# Minibinder replacements against a Planktophila haem-degrading protein

The target, a haem-degrading protein from Planktophila (possibly a single domain of it): MDLVETGGYSSAELIAEAQSLVLDSLSLTDAVRIGEATADLAAHKKLPVSIEVRLGSWTVYHISLEGSSDGHDSWISRKWAVVNHSQNSSLLELVKCEELGLSWYEANKLPEDAYAANGGAVPLHVKNQGMTATLIVSGLAGPDDHRLAVAGIRAFKTGEGLQE

The starting 90-residue minibinder: RDRRDRSDRDRDRERRFRERGLGPYGFKNEAFAEPFSPEQKEEYEKFKDLYYEVFPLVRDLMKSLSPEERKIVSDAFHRGIEEFFIKLNQ

The two are predicted to dock like this:
Amino acid sequence: MDLVETGGYSSAELIAEAQSLVLDSLSLTDAVRIGEATADLAAHKKLPVSIEVRLGSWTVYHISLEGSSDGHDSWISRKWAVVNHSQNSSLLELVKCEELGLSWYEANKLPEDAYAANGGAVPLHVKNQGMTATLIVSGLAGPDDHRLAVAGIRAFKTGEGLQE
Amino acid sequence: RDRRDRSDRDRDRERRFRERGLGPYGFKNEAFAEPFSPEQKEEYEKFKDLYYEVFPLVRDLMKSLSPEERKIVSDAFHRGIEEFFIKLNQ
């Protein structure tokens, strides 16, 4: 198992994490706010990332922070494609395969030029609606992109408890 | 790949769990919402022990399967993990 690409996660850990991130609801405004919360965390730490939120296939938030690059768009789209296909985070999909000695691309019969089973894209699941959106981060190692995305979702959830 | 015995691998996995709590950029990285109740922690530790015992057997089985069969078994294995956490969080 490649510790640099998996971050040493097990699939059990990532499955448990995903269940803790399920939202009660998700409006267009909420999706933008999740992107903003993620960007605020990244900007505070001066991380060279691009951050995007899609409702289905529709980009509703995108920011490219200082030190990011145009190559991040390709990574964002390919990570999104993995989440769109599997309804799991792109890190979880990588770890599920790595821990069992599988190629994600072979197991799913999907090409590497359109899919990237690498951490950084996280589905936004809504109770009784399934996955309605995706938060995508690119610019760090895959596990760190994933951690930033999760932190953004959690910051949003905490901020929702404080809304007037 | 390390050639360490099972006990060393178990300690390495436990160390990685603790070390990942902070990550290089300081993002909280725990798998569960906090605080984790004592009862939930006890059940998770039992699950973790069983997972690490069963997991190598599933991986060995996978070596004898076609890609299509591997996907079916992988999906079933991971669905079982999902059901455990659904029950744990009730």

Initially, the binder's second and third helices cover target A12, I15, A16 and Q19, along with E99, L100 and L102. The binder's first helix touches target Y9 and E13, and the following loop reaches target K45, L47 and L140. All structures and changes in binding here are predictions, not measurements.

## R20K/E82R

The model suggests that R20K/E82R leaves affinity lower than before. In the first helix, binder R20 rests against target Y9 and forms a salt bridge with E13, whereas lysine finds no lasting partner. In the third helix, R82 keeps target I15 but trades a hydrogen bond to Q19 for one to N88. The lost salt bridge is a plausible cause, though neither replacement is tested alone. The starting design stays.

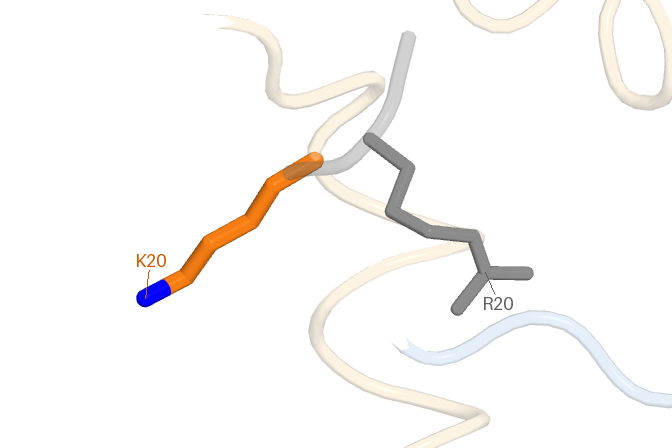
R20K, with the old binder overlaid on the new pose, the old side chain gray and the new one orange; target residues, blue in close-ups, are too distant to appear. Each close-up shows one of several predicted models, with close polar atoms joined by dashes; some don't hold up in repeat predictions, and the text doesn't count them.

## F85Q/N89Q

F85Q/N89Q is expected to leave affinity intact. Binder F85, in the third helix, covers target A12 and A16. Glutamine instead hydrogen bonds to their backbone, and Q85 and Q89 each bond to target Q19. Polar contacts may compensate for the missing ring. The pair is not kept.

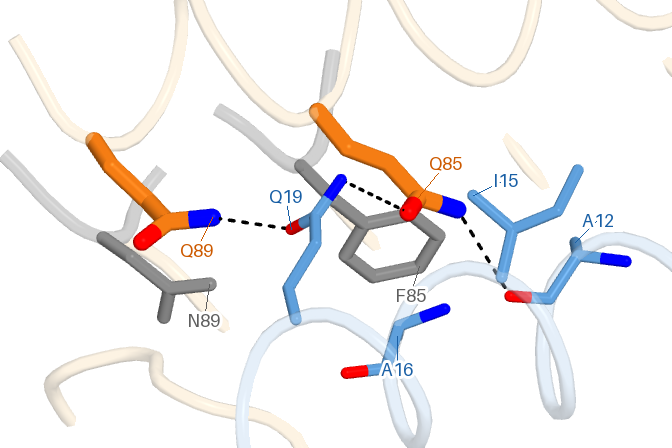
F85Q/N89Q beside target A12, I15, A16 and Q19.

## I81W

With I81W, the mutant is predicted to bind far more loosely than the best design so far. Tryptophan touches target A12 and I15 just as this third-helix isoleucine does, but binder F47, Y51 and E82 lose contacts with target A12, S10 and Q19, respectively. The bulky ring probably wedges its neighbours away. Isoleucine stays.

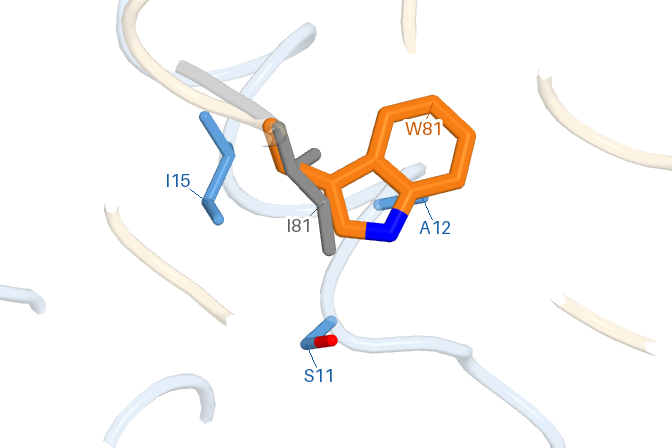
I81W beside target S11, A12 and I15.

## R1E/E30K

If the binder acquires R1E/E30K, the modelled complex is about as stable as before. Binder position 1 has no steady contact either way. In the loop, E30 only grazes target E17 and R154, while K30 settles against target E13, a reasonable charge match. Binder A31 meanwhile releases target E13 and E17, perhaps cancelling any gain. Neither replacement is adopted.

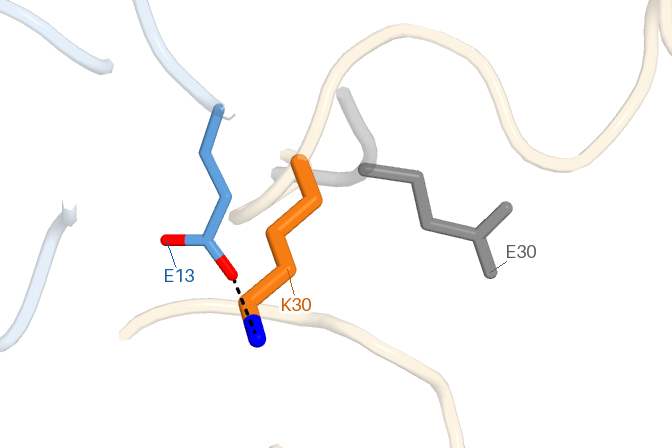
E30K beside target E13.

## F17R/Y51N

The binder is altered by F17R/Y51N, and its predicted grip stays much as it was. First-helix F17 leans on target E13, while second-helix Y51 touches target S10 and hydrogen bonds to E99. Neither new residue holds on to the target, although binder R59 gains a bond to the backbone of target E98. The old contacts seem dispensable or compensated, and the design stays unchanged.

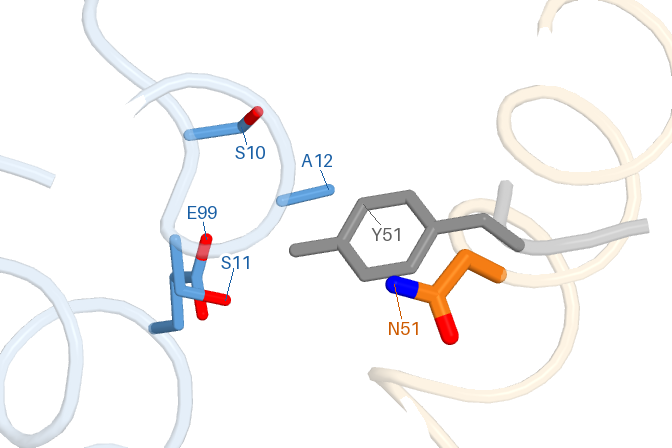
Y51N with target S10, S11, A12 and E99.

## A31Y/F32Y

The model suggests that A31Y/F32Y lowers affinity. In the binder loop, A31 touches target E13 and pairs backbone to backbone with E17, while F32 covers target A16. The tyrosines give this up: Y31 lies against target R154, Y32 hardly reaches it, and the binder shifts. The added bulk may not fit against the target helix. The pair is dropped.

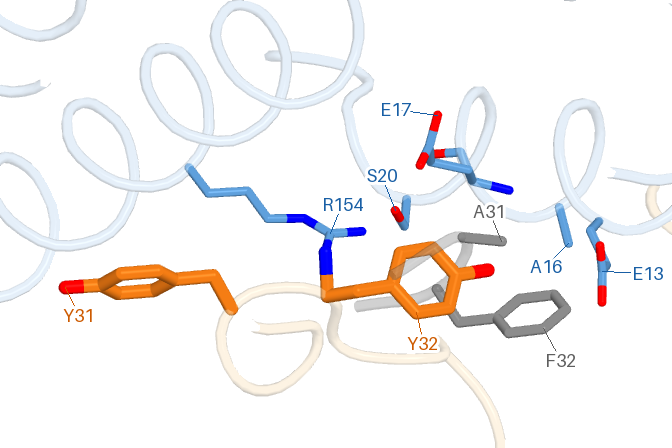
A31Y/F32Y, with the old binder overlaid on the new pose, near target E13, A16, E17, S20 and R154.

## P24G

P24G in the binder loop is expected to raise affinity. Proline touches target D144, whereas glycine has no steady partner. The binder moves, and its Y25 leaves target K45, L47 and L140. Lost contacts alone do not explain a gain, but a more flexible loop may let the binder seat better. P24G is carried forward.

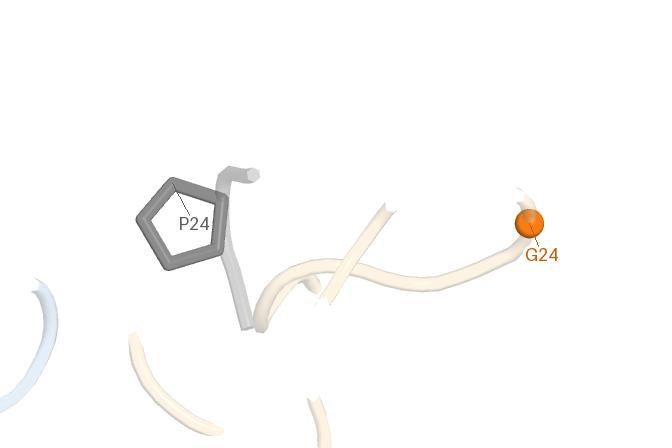
P24G, with the old binder overlaid on the new pose and no target residue near enough to draw.

## R18L

With R18L, the mutant is a looser binder in the model than the best design so far. First-helix R18 has no steady contact, while leucine reaches target L3 and G7. The pose changes, returning binder Y25 to target K45, L47 and L140, and binder R59 loses its bond to the backbone of target E99. The new hydrophobic contact may encourage a poorer arrangement overall. Arginine stays.

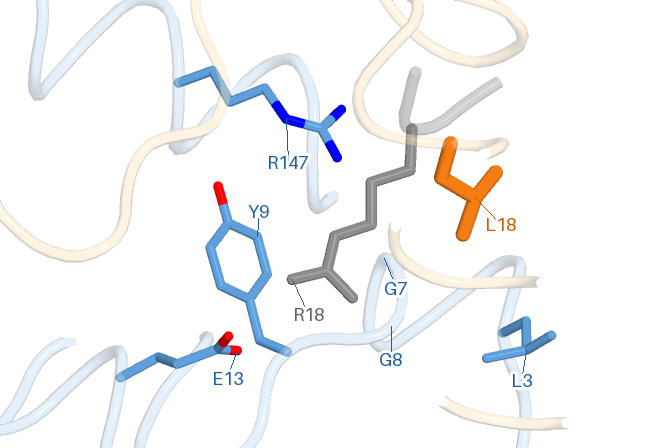
R18L with target L3, G7, G8, Y9, E13 and R147.

## E14D/P35D

If the binder acquires E14D/P35D, the complex is predicted to be far more stable. Neither position, 14 in the first helix or 35 in the loop, holds the target before or after, so direct contacts offer no explanation. The pose does shift, and removing another proline may free the loop, but the replacements cannot be credited separately. Both are kept.

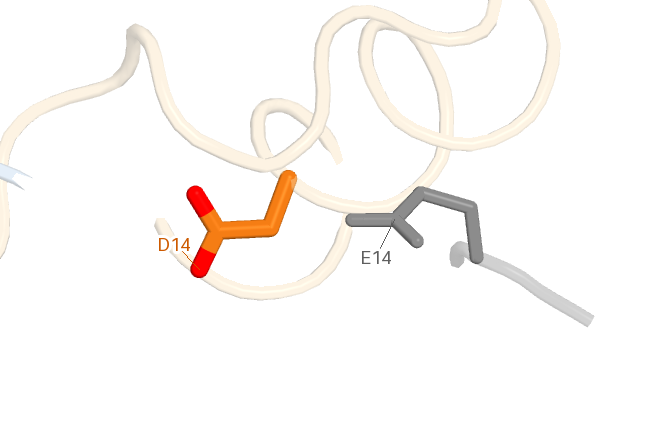
E14D, with the old binder overlaid on the new pose and no target residue within drawing range.

## G24F/K28R

The binder loop is altered by G24F/K28R, leaving its computed grip about the same. G24 merely brushes target G8, Y9 and S10, while phenylalanine lies against M1, L3 and G8, apparently without net benefit. Binder R28 retains K28's backbone hydrogen bond to target E13, as suits a conservative replacement. The pair is not kept.

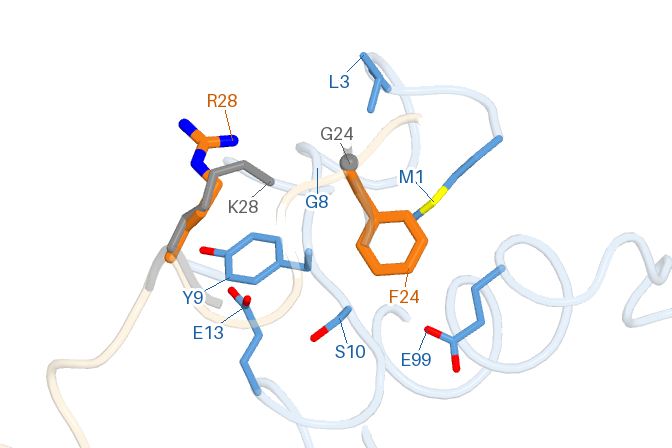
G24F/K28R with target M1, L3, G8, Y9, S10, E13 and E99.

## F55G/I86E

The model suggests that F55G/I86E leaves affinity higher than before. Second-helix F55 sits against target E99 and L100, contact that glycine mostly surrenders. In the third helix, E86 makes a backbone hydrogen bond to target Q19, which I86 only skims. Binder G26 also pairs with the backbone of target G8 and S10, and binder Y25 gains target L3. Removing the ring may make room for the loop, though either replacement could be responsible. Both are carried forward.

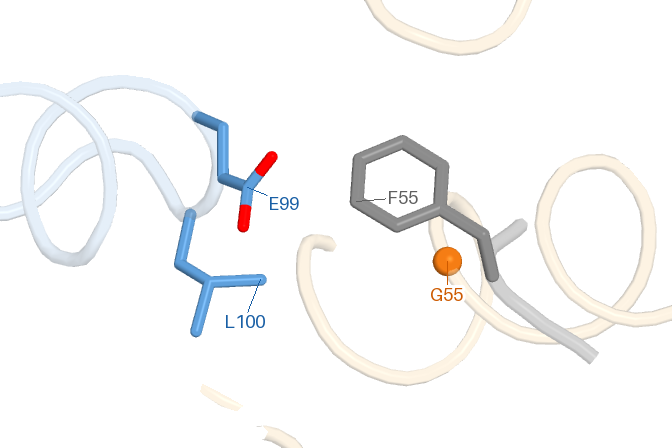
F55G beside target E99 and L100.

## K28S/F85Y

K28S/F85Y is expected to lower affinity sharply. Beforehand, binder K28 in the loop contacts target G8, Y9 and E13, and binder F85 covers target A12 and A16. The mutant cannot be placed reliably, so its contacts are unknown. Serine may deprive the loop of support, or the tyrosine hydroxyl may crowd the target helix. The pair is discarded.

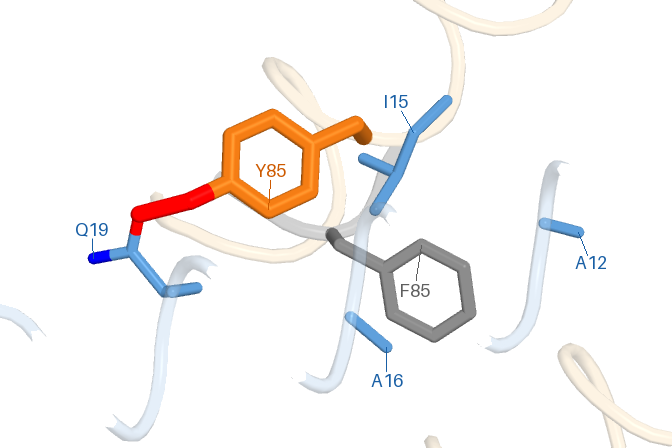
F85Y with target A12, I15, A16 and Q19.

## Y25F/E82Q

With Y25F/E82Q, the mutant is predicted to bind about as tightly as the best design so far. Binder Y25 nestles among target M1, L3, T6, G8, E98 and E99, hydrogen bonding to T6, but phenylalanine retains only E99. Binder Q82 keeps the backbone bond to target Q19 and loses I15. The contacts do not explain why these losses cost so little. Neither replacement is adopted.

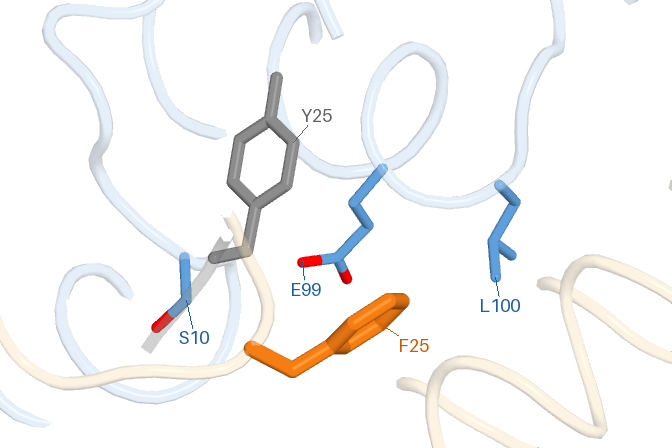
Y25F, with the old binder overlaid on the new pose, near target S10, E99 and L100.

## F27H/F32I

If the binder acquires F27H/F32I, the modelled complex is much less stable. In the binder loop, F27 covers target A12 and E13, and F32 spans target E13, A16 and E17. Histidine leaves that patch, and isoleucine loses E17. As the pose shifts, binder G26 loses its backbone pairing and Y25 moves to target K45 and L148. The phenyl rings may jointly hold the loop on the target helix. Both stay.

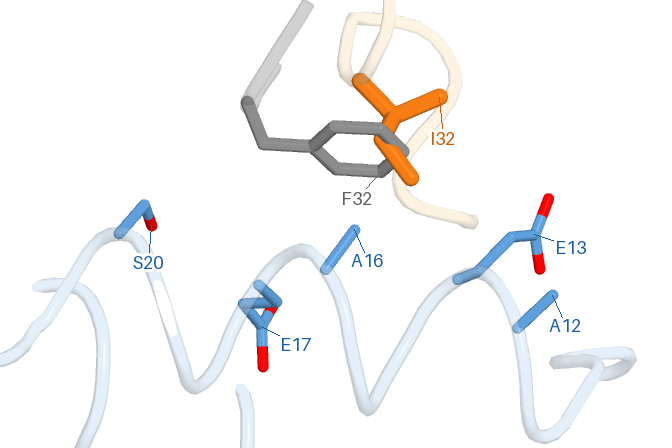
F32I with target A12, E13, A16, E17 and S20.

## F27K/H78Q

The binder is altered by F27K/H78Q, and its predicted grip is essentially unchanged. K27 lets go of target A12 and E13, the pose shifts, and binder G26 again loses its pairing. In the third helix, Q78 exchanges histidine's hydrogen bonds to target S11 and E99 for bonds to N88 and K96. Either this compensates, or F27 matters little while F32 remains. The pair is not kept.

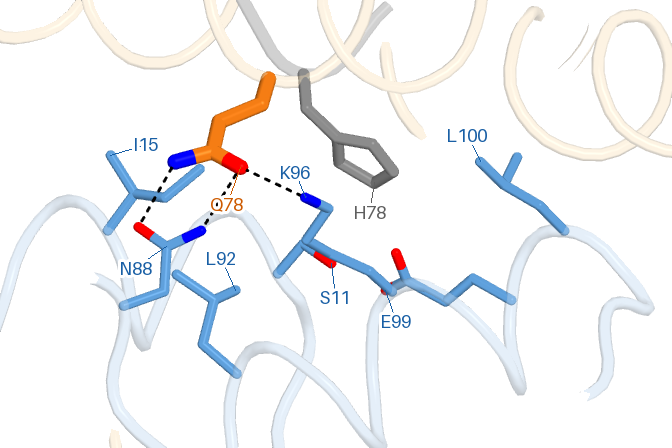
H78Q with target S11, I15, N88, L92, K96, E99 and L100.

## What this target wants from a binder

The best design overall carries E14D/P24G/P35D/F55G/I86E and is predicted to bind far better than the start: RDRRDRSDRDRDRDRRFRERGLGGYGFKNEAFAEDFSPEQKEEYEKFKDLYYEVGPLVRDLMKSLSPEERKIVSDAFHRGIEEFFEKLNQ

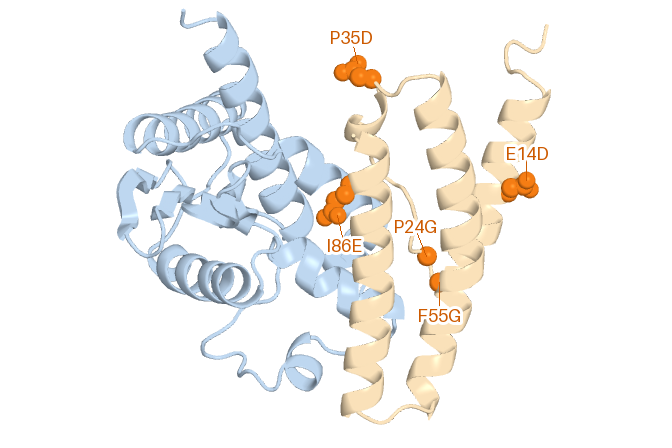
The final complex, with the target pale blue, the binder pale orange and the side chains that differ from the start as orange spheres.

The predictions favor hydrophobic cover for two target patches: binder F32, F47, I81 and F85 over A12, I15 and A16, and binder V58, M62 and F77 around L100. Polar residues border these, with binder H78 bonding to target S11 and E99, and binder E82, E86 and N89 to target Q19. Glutamine is tolerated at 78, 82, 85 and 89 in the pairs tried.

They also favor a binder loop lying along target G8 to E17, with backbone bonds from G26. That arrangement emerges with prolines gone from 24 and 35 and glycine at 55, although only P24G is tested alone.

The predictions argue against tryptophan at 81, leucine at 18, and the pairs R20K/E82R, A31Y/F32Y, K28S/F85Y and F27H/F32I. Mutants that send binder Y25 back toward target K45 fare worse, which suggests that how the loop sits matters more than simply adding contacts.